The target is a HEPN domain-containing protein from Archangiaceae.

Target sequence: MTARVGTREPMSEVGASNEGGGRGRAMERKAWENLAAARVFLDVEEPCPNAAASRAYYAAYHACWHAMNEAGIPTPEVRSGVYYFLHDPLPQDALEAGVLDRQASEVLDWLVDLRVAADYVVDDLTVELVKEALEMATSFVRRLLGEEPTW

Starting minibinder sequence: SDEFKDAIPYREAVQRTFRKLVERLDELEEAEDRGASDEEIERAAEAAAEQGKKFLKAIEEYFSVLRKAIKQ

A model of the two together, with the target as the first chain:
């Protein structure tokens, strides 16, 4: 959330604003784009399971951001790099807000864990494990956003 | 429900094994930064790799519990 939203630009960015519908639609599109990317990373001749795990996580993350935004709930600040511990506030915040049920919040926590492994473990994730992650992320996104649009 | 309550110690194990992985990675980075011997760097790298396997195992065990709970 930035102060830009509070700055009054009366209609100066009509059609370009990300407030509400615009930002929500962008996040929804990103969720589906990340799922498609994860599938590609697993379907190529030499699969890229670490990249696919990241894409699966980001798909679920963007879907959750979209759902929080649709509910008018401020999304938490995301920290990366120095503060990337396995304590991402989004799954718990979304659970407390009623945006996610307990099952969905646990799935998102697990996807975070797997994405962190993709970044920090020397050995590649197995294709088999990441296929599970993609399955979970697809179900997660579908529960929040409905059916995948035709591109 | 009770099945997700059962997942708590598994998620804690994921967090614990990750903290240990960070420690091993920090030790490796420190050894590299100070120009330690090839042997010391290799030992630190092997320790990080072993801890990475423990972290992944914890993630897989957490997933196994989640999968059962989701299946009902």
């Amino acid at each position: 959330m930035t102060a830009r939203v509070g700055t009054r630009e009366p209609m100066s960015e009509v059609g370009a604003s990300n407030e509400g519908g615009g930002r929500g639609r962008a996040m929804e599109r990103k969720a589906w784009e990340n799922l498609a990317a994860a599938r590609v990373f697993l379907d190529v001749e030499e699969p890229c399971p670490n990249a696919a795990a990241s894409r699966a996580y980001y798909a679920a993350y963007h879907a959750c951001w979209h759902a929080m935004n649709e509910a008018g709930i401020p999304t938490p600040e995301v920290r990366s790099g120095v503060y990337y511990f396995l304590h991402d506030p989004l799954p718990q915040d979304a659970l407390e807000a009623g945006v996610l049920d307990r099952q969905a919040s646990e799935v998102l926590d697990w996807l975070v864990d797997l994405r962190v492994a993709a970044d920090y473990v020397v050995d590649d994730l197995t294709v088999e494990l990441v296929k599970e992650a993609l399955e979970m992320a697809t179900s997660f996104v579908r529960r929040l956003l409905g059916e995948e649009p035709t591109w | 429900s009770d099945e997700f309550k059962d997942a708590i110690p598994y998620r804690e194990a994921v967090q614990r094994t990750f903290r240990k992985l960070v420690e091993r990675l920090d030790e490796l980075e420190e050894a590299e930064d100070r120009g330690a011997s090839d042997e010391e760097i290799e030992r630190a790298a092997e320790a990080a790799a072993e801890q990475g396997k423990k972290f992944l195992k914890a993630i897989e065990e957490y997933f196994s519990v989640l999968r059962k709970a989701i299946k009902q």

All structures and binding outcomes here were computed rather than measured.

## R11L

Variant R11L had far lower predicted affinity than the starting design. R11, on the binder's first helix, had rested against target D109 and formed a salt bridge with it. With leucine there, the binder could not be placed reliably on the target. Leucine is shorter and uncharged, so it probably left that acidic residue without a suitable partner.

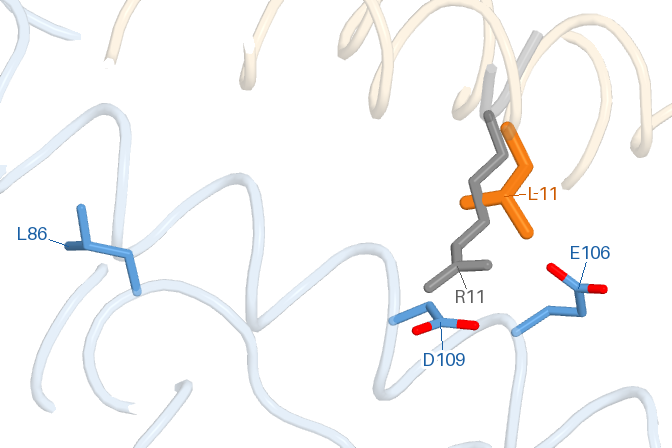
R11L near target L86, E106 and D109, with the old side chain in gray, the new one in orange and target residues in blue. The close-ups each come from a single predicted structure, whose polar contacts are dashed; the description keeps to bonds found in a majority of the models.

## Y62F/F63Q

When Y62F/F63Q was introduced into the starting design, predicted binding weakened. Both positions lie on the binder's second helix, against target W110. F62 kept that contact and touched target E106 and D109, but lacked the hydroxyl for tyrosine's hydrogen bond to E106. Q63 also reached W110, but lost phenylalanine's contacts with target E132 and M136. Either the missing hydrogen bond or the reduced nonpolar contact could have been responsible.

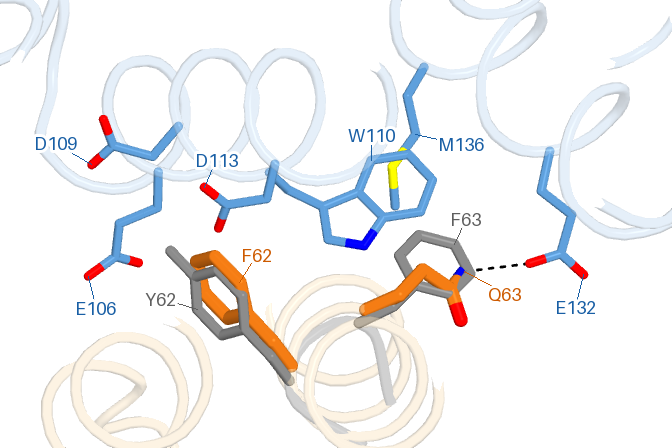
Y62F/F63Q with target E106, W110, E132 and M136.

## A13R/V14T

The calculation for A13R/V14T gave weaker binding to the target. Position 13, on the first helix, had no lasting contact with the target as either alanine or arginine. Its neighbor leaned on target D113 as both valine and threonine. Elsewhere, binder R11 gained a salt bridge to target E106, while binder F4 and F55 lost touch with E106 and V121, respectively. The contacts at the mutated positions do not explain the decline.

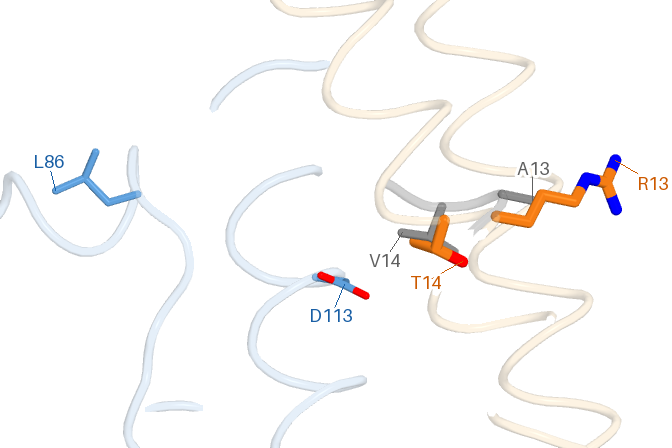
A13R/V14T near target L86 and D113.

## F18V/F55W

Predicted binding after F18V/F55W was much weaker. These phenylalanines, one on each helix, had shared a hydrophobic patch: F18 lay against target Y84, L86 and V116, and F55 against L86, V116, A117 and V121. The variant yielded no trustworthy model of the complex. Valine may have left a gap, tryptophan may have crowded the patch, or both.

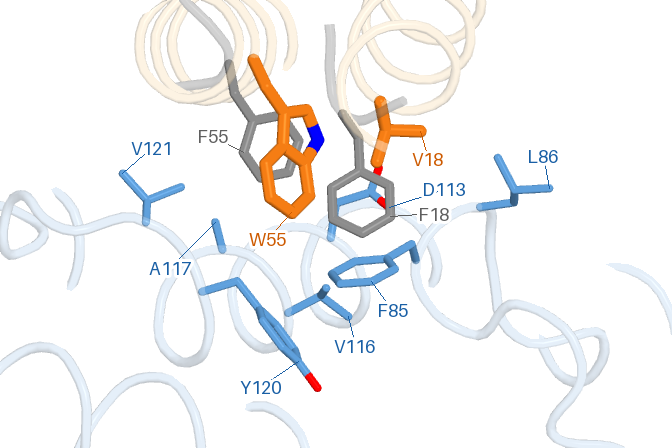
F18V/F55W with target L86, V116, A117, Y120 and V121.

## V22M/I59M

With V22M/I59M, predicted binding weakened sharply. V22, on the first helix, had only grazed target Y84, and M22 found no consistent partner. On the second helix, M59 kept isoleucine's backbone hydrogen bond to target W110 and its contacts with W110 and D113, and also reached L114 and A117. Binder I70, however, lost contact with target M136. The contacts offer no clear reason for so large a drop, though methionine's flexibility can make it costly to hold in place.

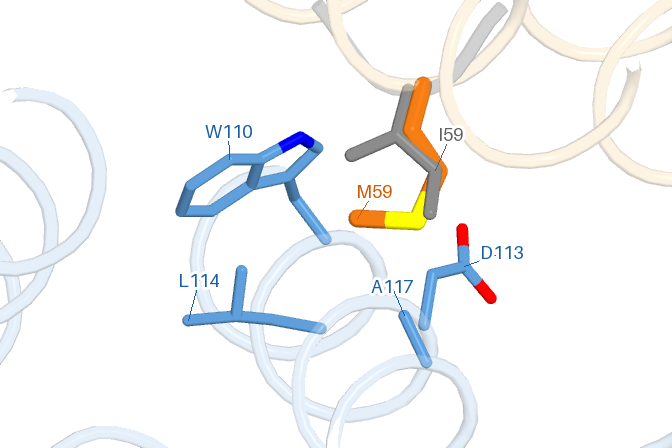
I59M with target W110, D113, L114 and A117.

## Y62Q

Upon Y62Q, the complex was predicted to form far less readily. Glutamine still touched target W110, but the hydrogen bond to E106 disappeared, as did binder I70's contact with target M136. This single mutation fared worse than Y62F/F63Q, which also lost the hydrogen bond but kept a ring. That suggests the aromatic surface beside W110 mattered in its own right.

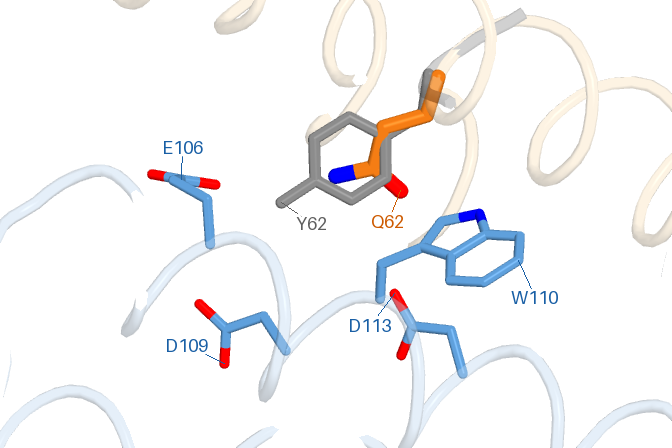
Y62Q with target E106, D109, W110 and D113.

## K5D/K53R

Variant K5D/K53R had higher predicted affinity than the starting design and became the current lead. K5, near the start of the first helix, had placed a positive charge close to target R102. Aspartate reversed that charge and formed a salt bridge. On the second helix, K53 had only brushed target D123, whereas arginine settled against it in a salt bridge. Binder F18 also picked up target V82. Both mutations improved charge pairing at the edges of the interface, and either or both may have produced the gain.

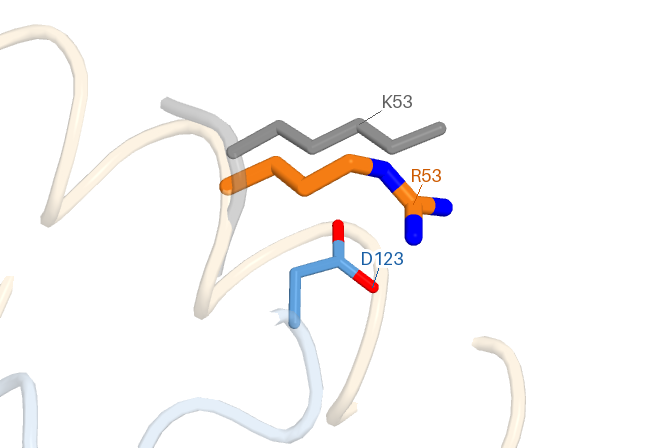
K53R beside target D123.

## V14Y/R67K

When V14Y/R67K was introduced into the current lead, predicted binding was greatly weakened. Y14 added a hydrogen bond to target D113, and K67, late in the second helix, preserved arginine's salt bridge to target E132. The losses came along the first helix, where binder F4 gave up its backbone hydrogen bond to target R102 and D5 lost its salt bridge to the same residue. The bulky tyrosine may have displaced that helix, although a contribution from K67 cannot be excluded.

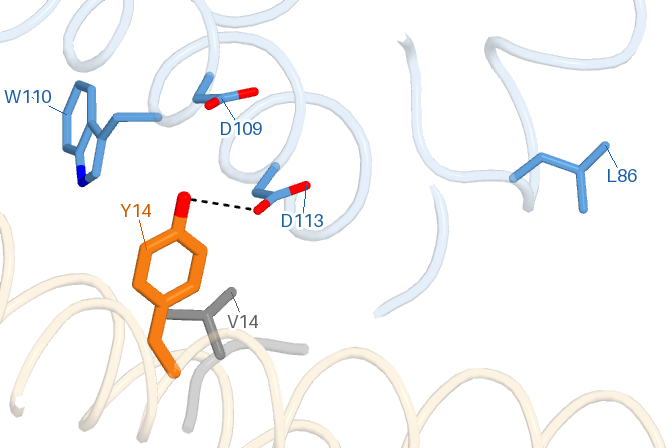
V14Y with target L86, D109, W110 and D113.

## R53N/L56Y

Weaker binding was computed for R53N/L56Y. Both positions sit on the second helix, facing the target loop around D123. The short, neutral N53 lost arginine's salt bridge and only skimmed target V121 and D123. Y56 kept leucine's contact with target L125, reached L129 and hydrogen-bonded to the backbone of T126. One reading is that these additions could not make up for the lost charge pair.

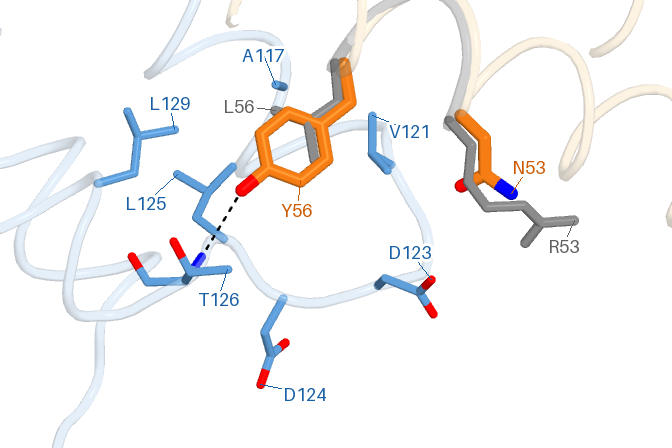
R53N/L56Y with target V121, D123, L125, T126 and L129.

## F4N/D5N

Binding after F4N/D5N was predicted to be weaker. F4 had lain across target R102, Q103 and E106 and made a backbone hydrogen bond to R102, while D5 supplied the salt bridge. Neither asparagine held on to the target, and binder Y62 also lost its hydrogen bonding to E106. Removing both the ring and the charge apparently released this end of the first helix.

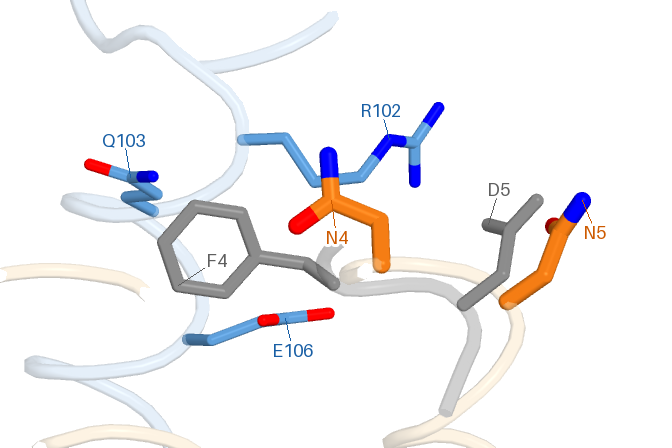
F4N/D5N near target R102, Q103 and E106.

## F63L

With F63L, predicted binding improved, and this variant became the current lead, retaining K5D/K53R. Leucine touched the same target residues as phenylalanine: W110, E132 and M136. One helical turn away, binder R67 gained a salt bridge to target E135. The site evidently did not require an aromatic ring. A smaller hydrophobic side chain may have let the helix settle more comfortably, bringing R67 within reach of that glutamate.

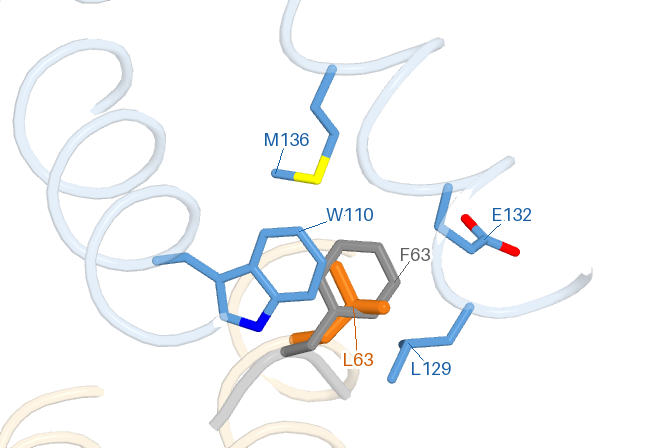
F63L with target W110, L129, E132 and M136.

## L21M/F55Y

Upon L21M/F55Y, the complex was predicted to form about as readily as before, and the current lead was kept. Position 21, on the first helix, remained at the fringe of target Y120 and V121. Y55 stayed against target V116 and A117 and lost V121, but hydrogen-bonded to both the side chain and backbone of D113. The new bonds may simply have offset the lost contact and the cost of taking a hydroxyl out of water.

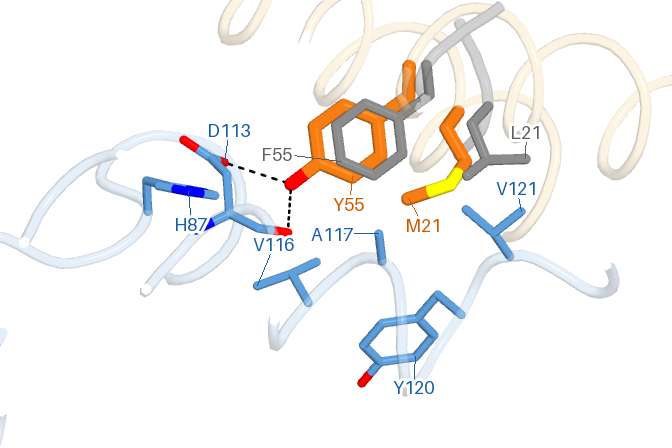
L21M/F55Y with target D113, V116, A117, Y120 and V121.

## A49D/G52S

Variant A49D/G52S had higher predicted affinity and became the current lead. Both second-helix positions had made only glancing contact with the target's V121–V122 loop. Now D49 rested against V122, while S52 met V121 and hydrogen-bonded to the backbone of V122. Binder R53 also reached V122, and binder L25 met target Y120. Serine's small hydroxyl suits an exposed loop backbone, and replacing glycine can steady a helix, but the two mutations were not tested separately.

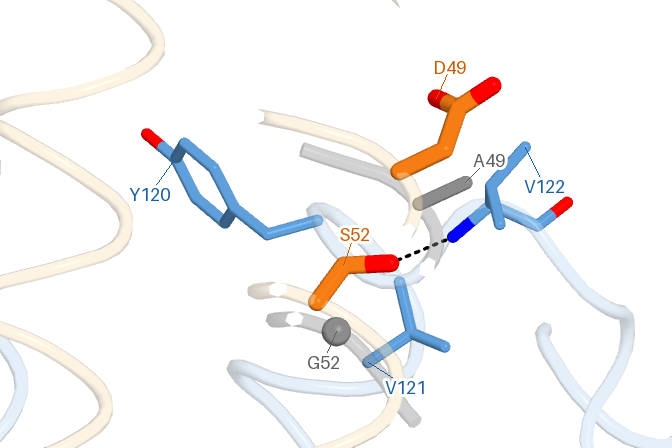
A49D/G52S beside target Y120, V121 and V122.

## A7S

When A7S was introduced into the current lead, predicted binding weakened. Alanine, on the first helix, had been only just within reach of target E106, and serine formed a hydrogen bond to it. At the same time, binder F4 lost contact with E106 and binder D5 lost its salt bridge to target R102. The new bond seems to have come at the expense of more useful interactions nearby.

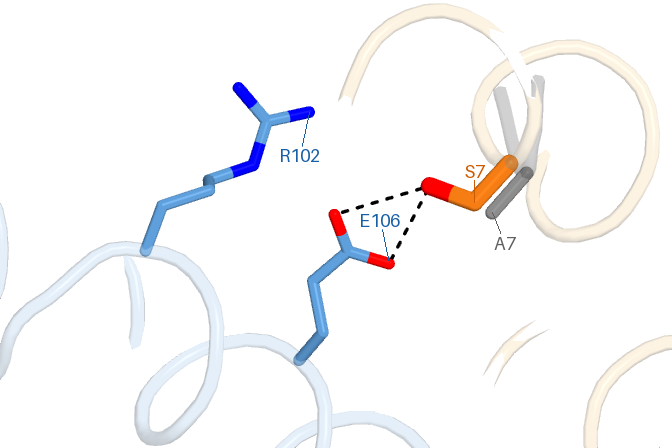
A7S near target R102 and E106.

## Q15M/D49L

The prediction for Q15M/D49L was weaker binding. On the first helix, M15 made fuller contact with target H87 than glutamine had. L49 touched target V122 just as aspartate had, but binder S52 lost its hydrogen bond to that residue's backbone and binder R53 slipped away from it. Leucine might seem the natural partner for a valine, yet aspartate may have helped position these neighbors. An effect of M15 also remains possible.

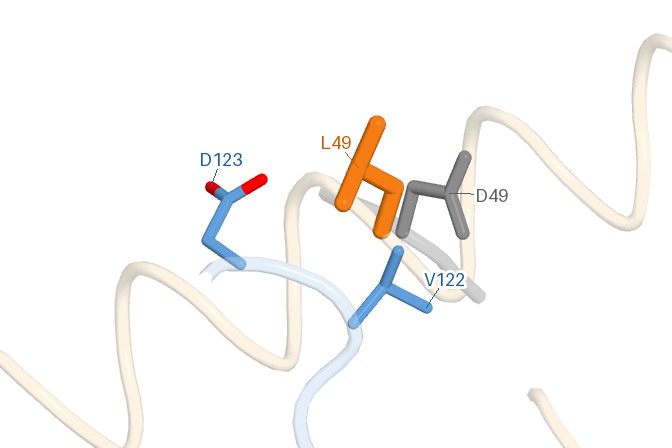
D49L beside target V122 and D123.

## F4A

Predicted binding after F4A was weaker. Alanine still touched target R102, but lost the contacts with Q103 and E106 and the backbone hydrogen bond to R102. Binder Y62 lost its hydrogen bond to E106, as it had with F4N/D5N. This time D5 was unchanged, isolating the value of the phenylalanine, whose ring probably braced this corner of the interface.

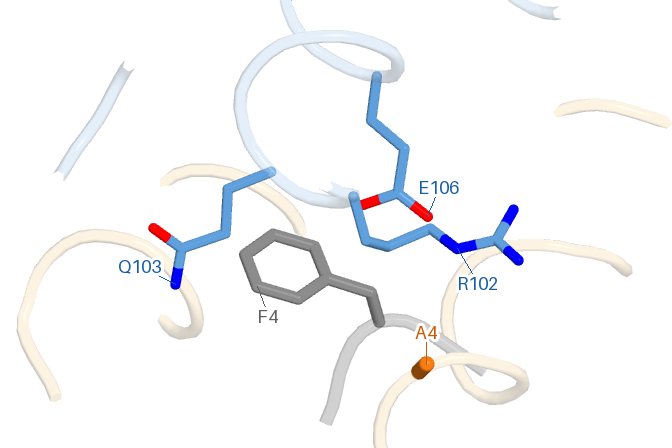
F4A with target R102, Q103 and E106.

## L56I/L63W

With L56I/L63W, predicted binding weakened. I56 kept target V121 but no longer reached L125. W63 retained leucine's contacts with target W110, E132 and M136 and added a hydrogen bond to E132. Earlier in the same helix, binder D49, S52 and R53 all lost their hold on target V122. The large tryptophan or isoleucine's different branching may have shifted the helix away from the loop. The former would fit the earlier advantage of leucine over phenylalanine.

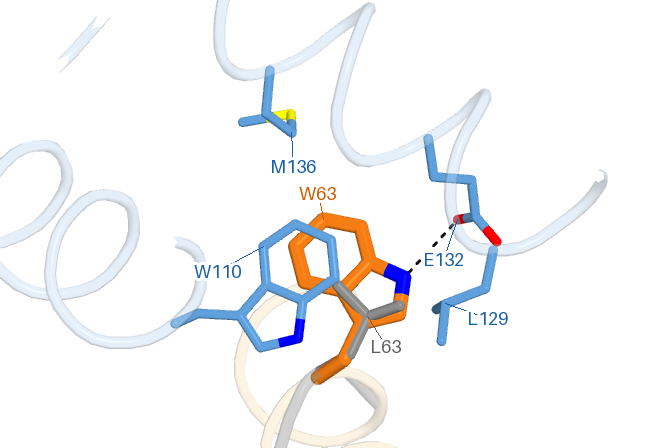
L63W with target W110, L129, E132 and M136.

## What this target wants from a binder

The best design carried K5D/A49D/G52S/K53R/F63L. It had a confidently modelled interface and was predicted to bind far better than the starting design.

Final sequence: SDEFDDAIPYREAVQRTFRKLVERLDELEEAEDRGASDEEIERAAEAADEQSRKFLKAIEEYLSVLRKAIKQ

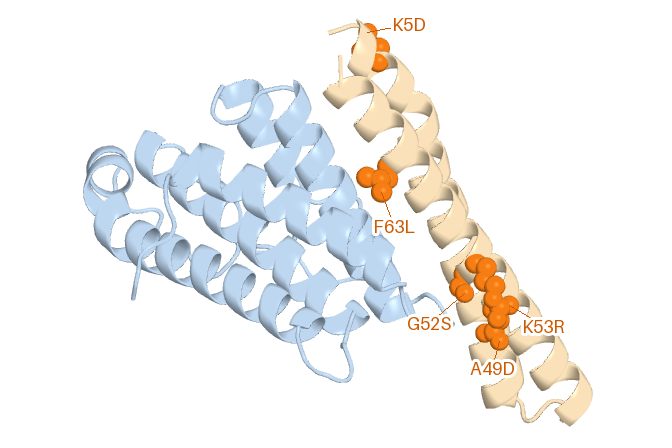
The final complex, with the target in pale blue, the binder in pale orange and side chains that differ from the start as orange spheres.

The predictions favor a largely hydrophobic center. Binder F18 and F55 covered the patch around target L86, V116, A117 and V121, while binder I59, Y62, L63 and L66 gathered around target W110. Position 62 did best with tyrosine, offering both a ring and a hydrogen bond to target E106, and position 63 with a medium-sized leucine. Binder F4 supplied another valuable ring across target R102, Q103 and E106.

Around that center, the predictions favor complementary charges: binder R11 with target D109 and D113, D5 with R102, R53 with D123, and R67 with E132 and E135. At the target's V121–V122 loop, they favor the small polar pair of binder D49 and S52.

The models argue against removing the charge at binder position 11 or the rings at 4 and 62. Extra bulk at 14 and 63, tryptophan at 55 and methionine at 22 and 59 also look risky, though each was tested only alongside another mutation. An added hydrogen bond was no guarantee of better predicted binding, especially when established contacts elsewhere were lost.